The surface of DGCR6 that this nanobody covered was mostly helical, with a little loop and a mix of oily and charged side chains. The target comes from Caligidae and may be one domain of the full protein. Every structure and binding effect described here was computed, and none was measured.

Target: MQSEDGTCSEEVNSEDPQADVQSRVYHNLEELQKMAQSIPRQFQQRLPTELLSVIAAALAQGQIFEIVEALLDVQQATEKNLFQQRLEFLHKHTVEKKEFQEHYKSTICSSDESAILNLTKELDKQEEIMKKRHKEQLKQSDMRLILQLDQKLMDQQVTLEKAGLPGFHVTNEPNEIRLQMYLLDFIRRLNPNKRLK

Starting nanobody: EVQLQASGGGLVQPGGSLRLSCAASGIILSFFLTSWYRQAPGKQREVVATIFRGGGTNYQDSVEGRFTISRDMAKNTVYLQMNSLKPEDTAVYFCNALLVGKGLEEYWGQGTQVTVSS

The predicted pose of the binder on its target:
């Protein structure tokens, strides 16, 4: 780009690939600093300007935005699938409870008065056994779903670490994970090709 | 519709105890990273305790040993047992749920006041 007299202008920087990268780095850093101020102070202290600058530079290459979007899409699809599996599991419990209540009614209605007290006691006992079994089954099912969610989180951490994004590594420490989640949210919101609804 | 309903706050003497509850609807809390935050007047909100999907916990140094985070998966509820309360624990306490790995989905309860009067 040039002025009418052929004199270089600020557009010289827009035609220089290195100047365009530097402009994106400054934009990225400014936005990251703004977003970092919106999180609790104890986490702000973990995001010094030096770290945000390296992240801003990494983002200016462009490839990191696509990686983050892909990882978030995979995570969302996984969550949706696992939540649907849980709903189907709960539906099975609901059907069993309904069938038991119908059996309860039928048994009492078809019995003479001399047997009702003993039958009611037995049916109430069976109902309690079913409720305890449903509670234990749901607990075991949820633990299995949680392991799958945790595996996907670890895969995400590995991918981002291998991509060279500072601030990401395999960890199960709650505060480290929360910091990583803040950083991912910042990167997603900063992505020029994708806007959060 | 997602709702986090925090309750159990109140006025207590130093050295006393309270148990906070946060009941959730519209989400399954056990799949979230669940935390209790607090905000004292004129101060910024700070994380106090966190429980992970797998049951691991983490605490702010100032409350470790005194506060315990726990949950009941069947009731979709997370708790904060607060023992040996001090005047500096006075704050509005909020529950928070974050869907780990997505970074997009975070929910806040409306808060419950805890006051420790000397």

Residues are numbered sequentially along each chain, without an antibody numbering scheme. Each design made one or two swaps in the template, the best nanobody up to that point.

## Design 1: S30V and L33V

This CDR1 pair scored far below the template. The binder's Ser30 had grazed the target's Asp142 and Ile146, and its Leu33 had rested against Arg178. The variant could not be placed reliably, leaving the two valines' roles unresolved.

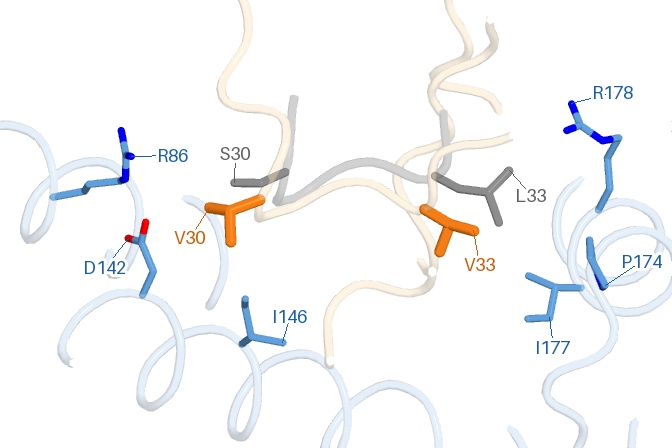
S30V and L33V near the target's Asp142, Ile146 and Arg178, with old side chains gray, new ones orange and target residues blue. In every panel, a dashed line is a polar contact in that particular model; a bond that most other predictions lack is treated as absent in the text.

## Design 2: N58E

N58E, in CDR2, was expected to hurt badly. Asn58 had leaned on the target's Pro174, whereas the glutamate version found no convincing binding position. Repulsion from the target's nearby Glu173 is a plausible cause.

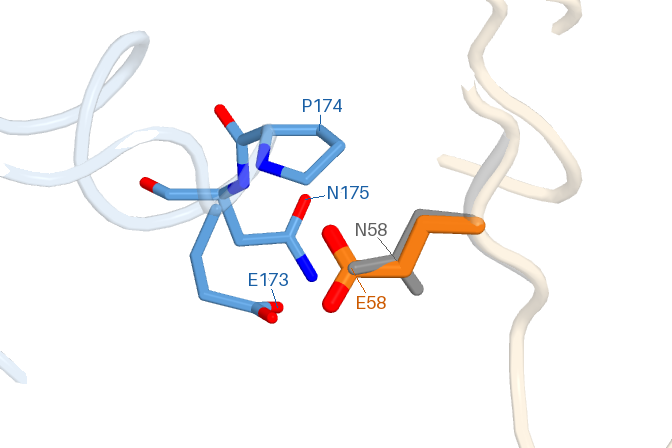
N58E laid onto the template's pose, beside the target's Glu173, Pro174 and Asn175.

## Design 3: L33F

On its own, L33F scored far below the template. Leucine had lain against the target's Arg178, and with phenylalanine the pose became uncertain. A rigid ring may have fitted this spot poorly.

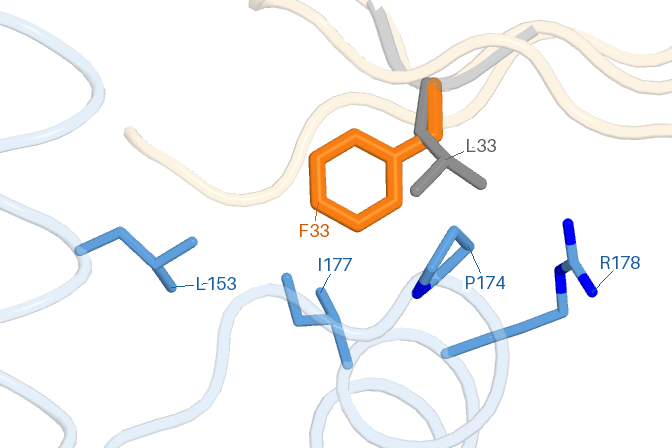
L33F laid onto the template's pose, near the target's Pro174, Ile177 and Arg178.

## Design 4: G56S

G56S, in CDR2, was expected to help. Glycine had made no lasting contact, but serine hydrogen-bonded to the backbone of the target's Asn172. A small hydroxyl seemed well suited to a loop, where backbone groups are often free to accept a partner. This design became the template.

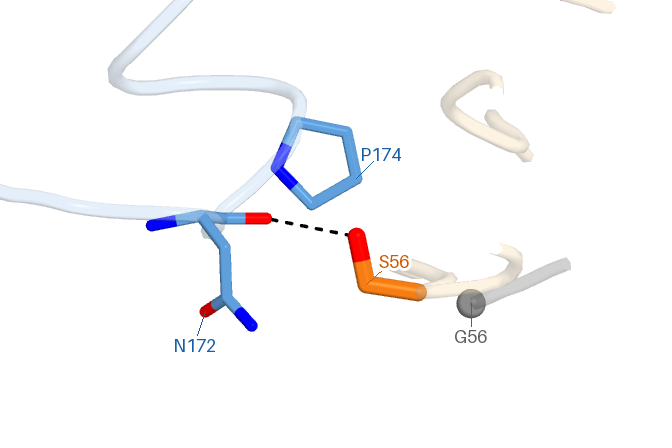
G56S beside the target's Asn172 and Pro174.

## Design 5: S56R and N96K

Together, S56R and N96K scored far below the template. Ser56 had hydrogen-bonded to the target's Asn172 backbone, and Asn96, in CDR3, to Arg178. No trustworthy pose emerged. Lysine may have been repelled by Arg178, or arginine may have been too long to replace serine.

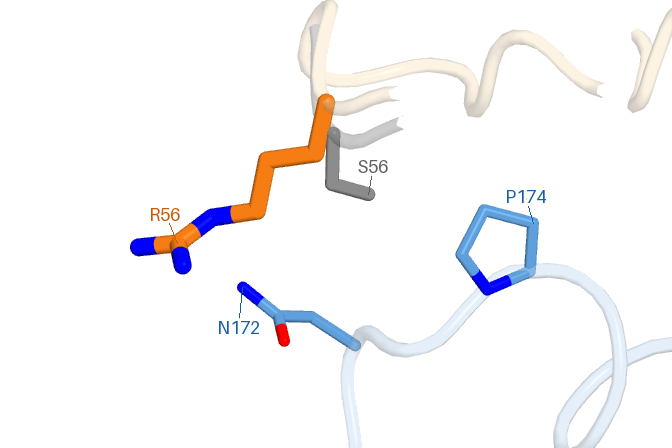
S56R laid onto the template's pose, near the target's Asn172 and Pro174.

## Design 6: R53T and S56P

These CDR2 swaps were expected to hurt severely. Arg53 had lain along the target's Ile146 and Leu149, hydrogen-bonded to the Leu149 backbone and formed a salt bridge with Asp150. Threonine lacks that reach and charge, while proline lacks the hydroxyl of Ser56. Either could explain why the variant had no dependable pose.

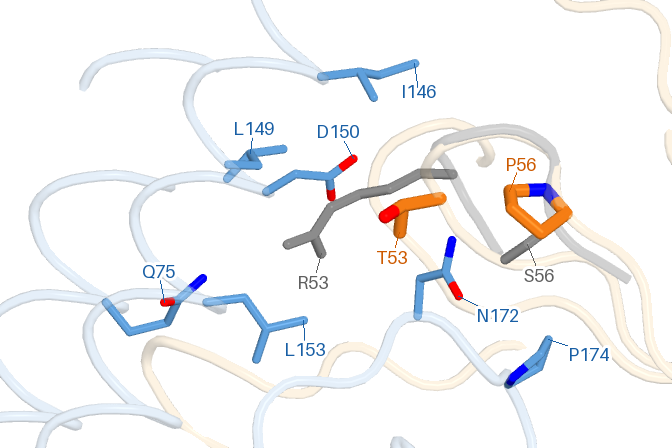
R53T and S56P laid onto the template's pose, near the target's Leu149, Asp150 and Asn172.

## Design 7: N58K and L99Y

With N58K and L99Y, the nanobody scored above the template. Asn58 had by now been hydrogen-bonding to the target's Glu173 and Asn175 and touching Pro174. Lysine instead formed a salt bridge with Glu173, which fitted the idea that glutamate had been repelled there. In CDR3, Tyr99 kept leucine's contacts with the target's Glu79 and Phe83 and added a hydrogen bond to Glu79.

The pose also shifted. The binder's Phe52 reached Asn172, and its Lys102 gained a backbone hydrogen bond with Glu79, while its Leu33 and Ser35 let go of Arg178 and its Tyr37 left Pro40. Neither swap could be credited alone, and both joined Ser56 in the new template.

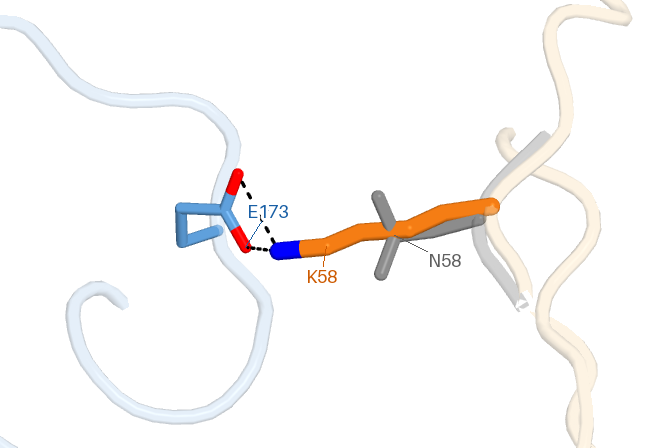
N58K beside the target's Glu173, with the old binder laid onto the new pose.

## Design 8: L29G

L29G, in CDR1, scored far below the template. Leu29 had no consistent contact with the target, so lost contacts did not explain why the pose became uncertain. Glycine may have left the loop too floppy.

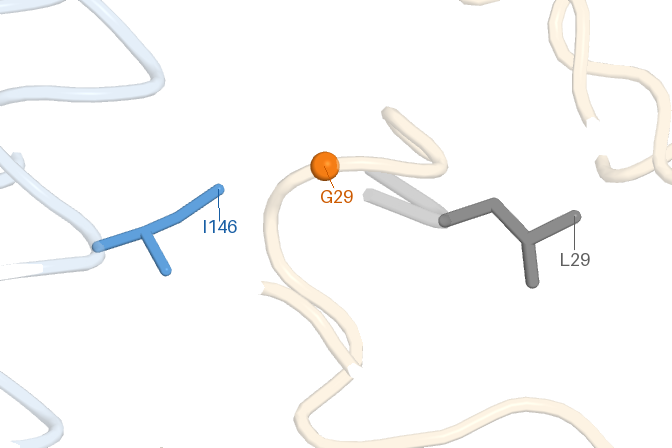
L29G laid onto the template's pose, with the target's Ile146.

## Design 9: I28T and L98W

This combination was expected to hurt. In CDR1, Thr28 only brushed the target's Arg86, as isoleucine had. In CDR3, Leu98 had sat against Arg178, and tryptophan spread onto Pro174 and Ile177 as well. Meanwhile the binder's Phe52 lost Asn172 and its Lys58 no longer lay against Glu173, so the big ring may have nudged CDR2 away.

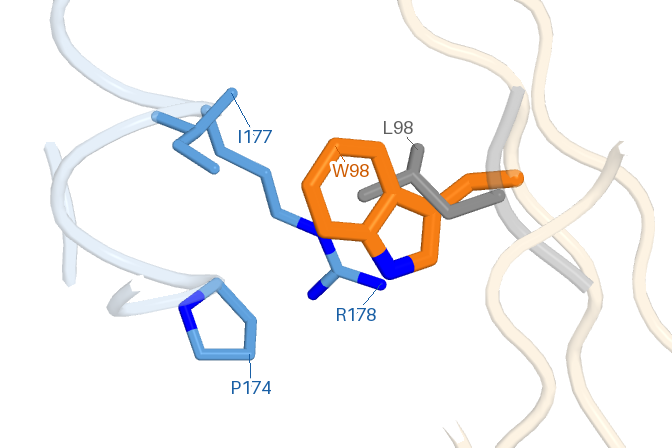
L98W against the target's Pro174, Ile177 and Arg178.

## Design 10: F31I

The single CDR1 swap F31I scored far below the template. Phe31 had nestled among the target's Phe83, Arg86, Asp142, Leu145, Ile146 and Leu149. Isoleucine reached only Phe83 and Leu149. Being hydrophobic was apparently not enough to fill a site that suited a broad, flat ring.

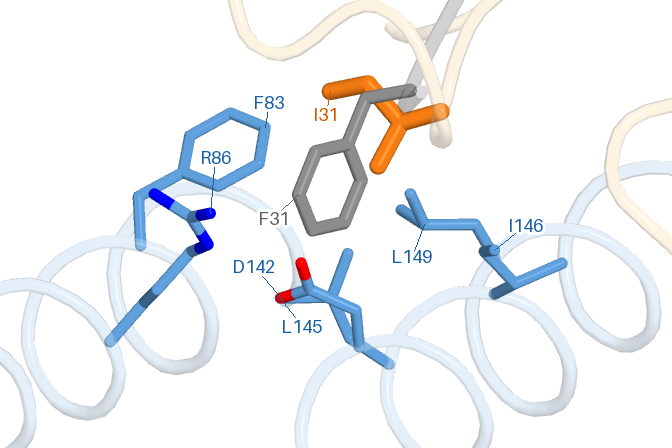
F31I among the target's Phe83, Arg86, Asp142, Leu145, Ile146 and Leu149.

## Design 11: L98W and V100I

Pairing L98W with V100I was expected to hurt a great deal. Trp98 kept the target's Arg178 and added Ile177 and Met181. Ile100 retained valine's contacts with Leu153 and Ile177 but lost Met181, as did the binder's Leu104. The binder's Arg53 regained Leu149, yet two larger side chains may have crowded CDR3.

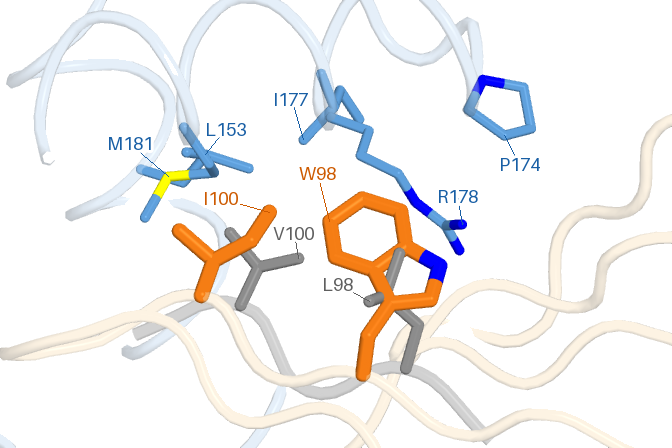
L98W and V100I near the target's Leu153, Ile177, Arg178 and Met181.

## Design 12: L104Q

L104Q, in CDR3, scored below the template. Leucine had covered the target's Arg178, Met181 and Tyr182. Glutamine held only Met181, adding a hydrogen bond to its backbone. That bond probably did not repay the lost nonpolar contact.

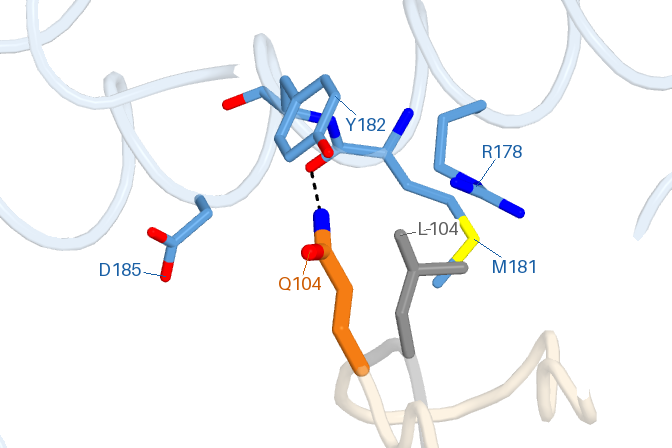
L104Q near the target's Arg178, Met181 and Tyr182.

## Design 13: S30I and L98W

Far below the template was where S30I with L98W scored. Ile30 pressed against the target's Asp142 and Ile146, which serine had only skimmed. Trp98 traded Arg178 for Pro174 and Ile177, and the binder's Thr50 and Arg53 picked up Pro174 and Leu149, respectively. Losing the Arg178 contact, or covering charged Asp142 with an oily group, might have outweighed these gains.

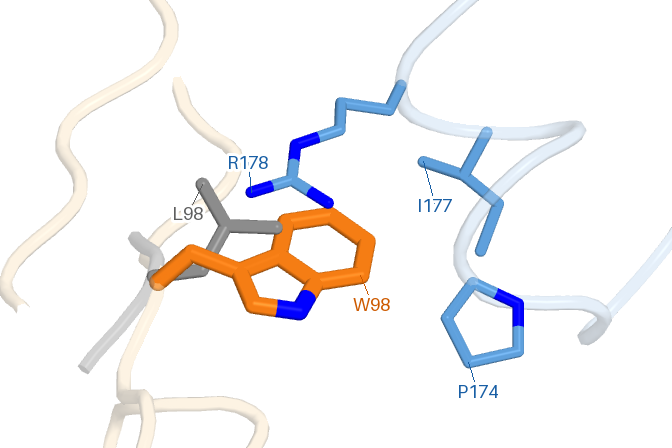
L98W near the target's Pro174, Ile177 and Arg178.

## Design 14: G101Y

G101Y, in CDR3, was expected to hurt. Glycine had made only glancing contact with the target's Gln75, Glu79 and Met181. Tyrosine lay against Gln75, Leu149, Asp150 and Leu153 and hydrogen-bonded to Asp150.

Its neighbours in the binder rearranged: Val100 lost Met181, Leu104 reached Asp185, and Lys102 exchanged its backbone hydrogen bond with Glu79 for a salt bridge. The contacts alone did not explain the drop, though glycine may have allowed a loop shape that tyrosine could not.

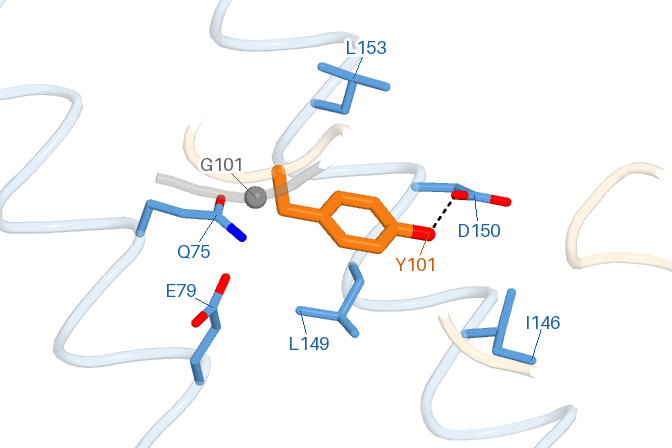
G101Y near the target's Gln75, Leu149, Asp150 and Leu153.

## Design 15: L29G and L98W

The two swaps together scored far below the template. Leu29 had made no regular target contact, Leu98 had met the target's Arg178, and the variant could not be positioned with confidence. L29G alone had done the same, so this said little about tryptophan.

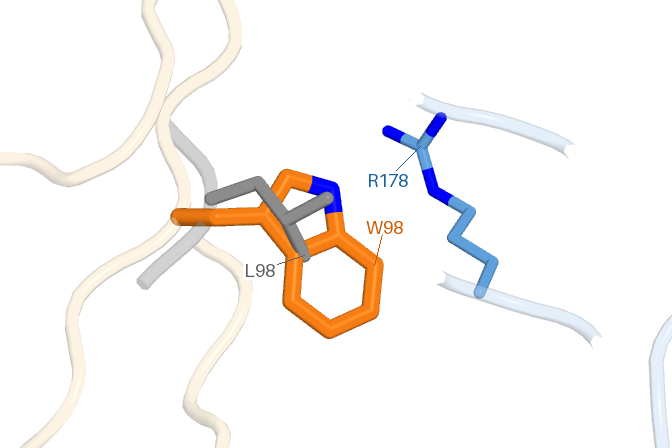
L98W laid onto the template's pose, beside the target's Arg178.

## What the target wants

The best nanobody was design 7, carrying G56S, N58K and L99Y. It scored far above the start, with moderate confidence in its predicted interface.

Final nanobody: EVQLQASGGGLVQPGGSLRLSCAASGIILSFFLTSWYRQAPGKQREVVATIFRGGSTKYQDSVEGRFTISRDMAKNTVYLQMNSLKPEDTAVYFCNALYVGKGLEEYWGQGTQVTVSS

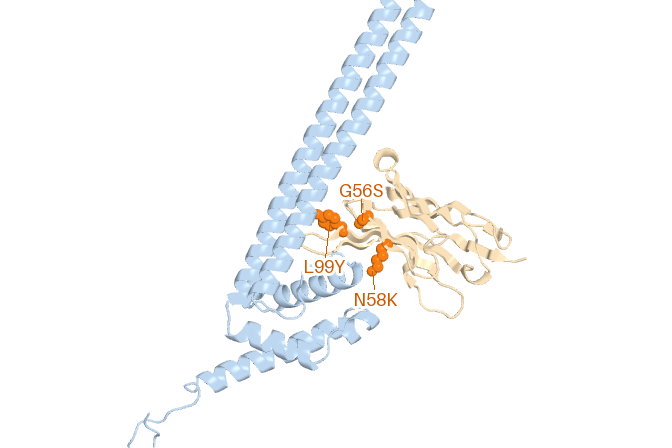
The whole final complex, with the target pale blue, the binder pale orange and side chains that differ from the start as orange spheres.

The predictions favored an aromatic ring at binder position 31, between the target's Phe83 and Leu149, and moderately sized hydrophobic residues at 98, 100 and 104, around Arg178 and Met181. The target's Arg178 also took hydrogen bonds from the binder's Tyr37 and Asn96 and a salt bridge from Glu106, although none of those was tested alone.

The best model matched the target's acids with complementary binder residues: Arg53 for Asp150, Lys58 for Glu173 and Tyr99 for Glu79. Serine was preferred to glycine at 56, though its bond to Asn172 was not a steady contact in the final pose.

The predictions argued against an acid at 58, a smaller side chain at 31, a polar one at 104 and bulk at 101, and for keeping leucine at 29 and 33. Tryptophan at 98 was never tried alone, but every design containing it scored below its template, even when it touched more of the target.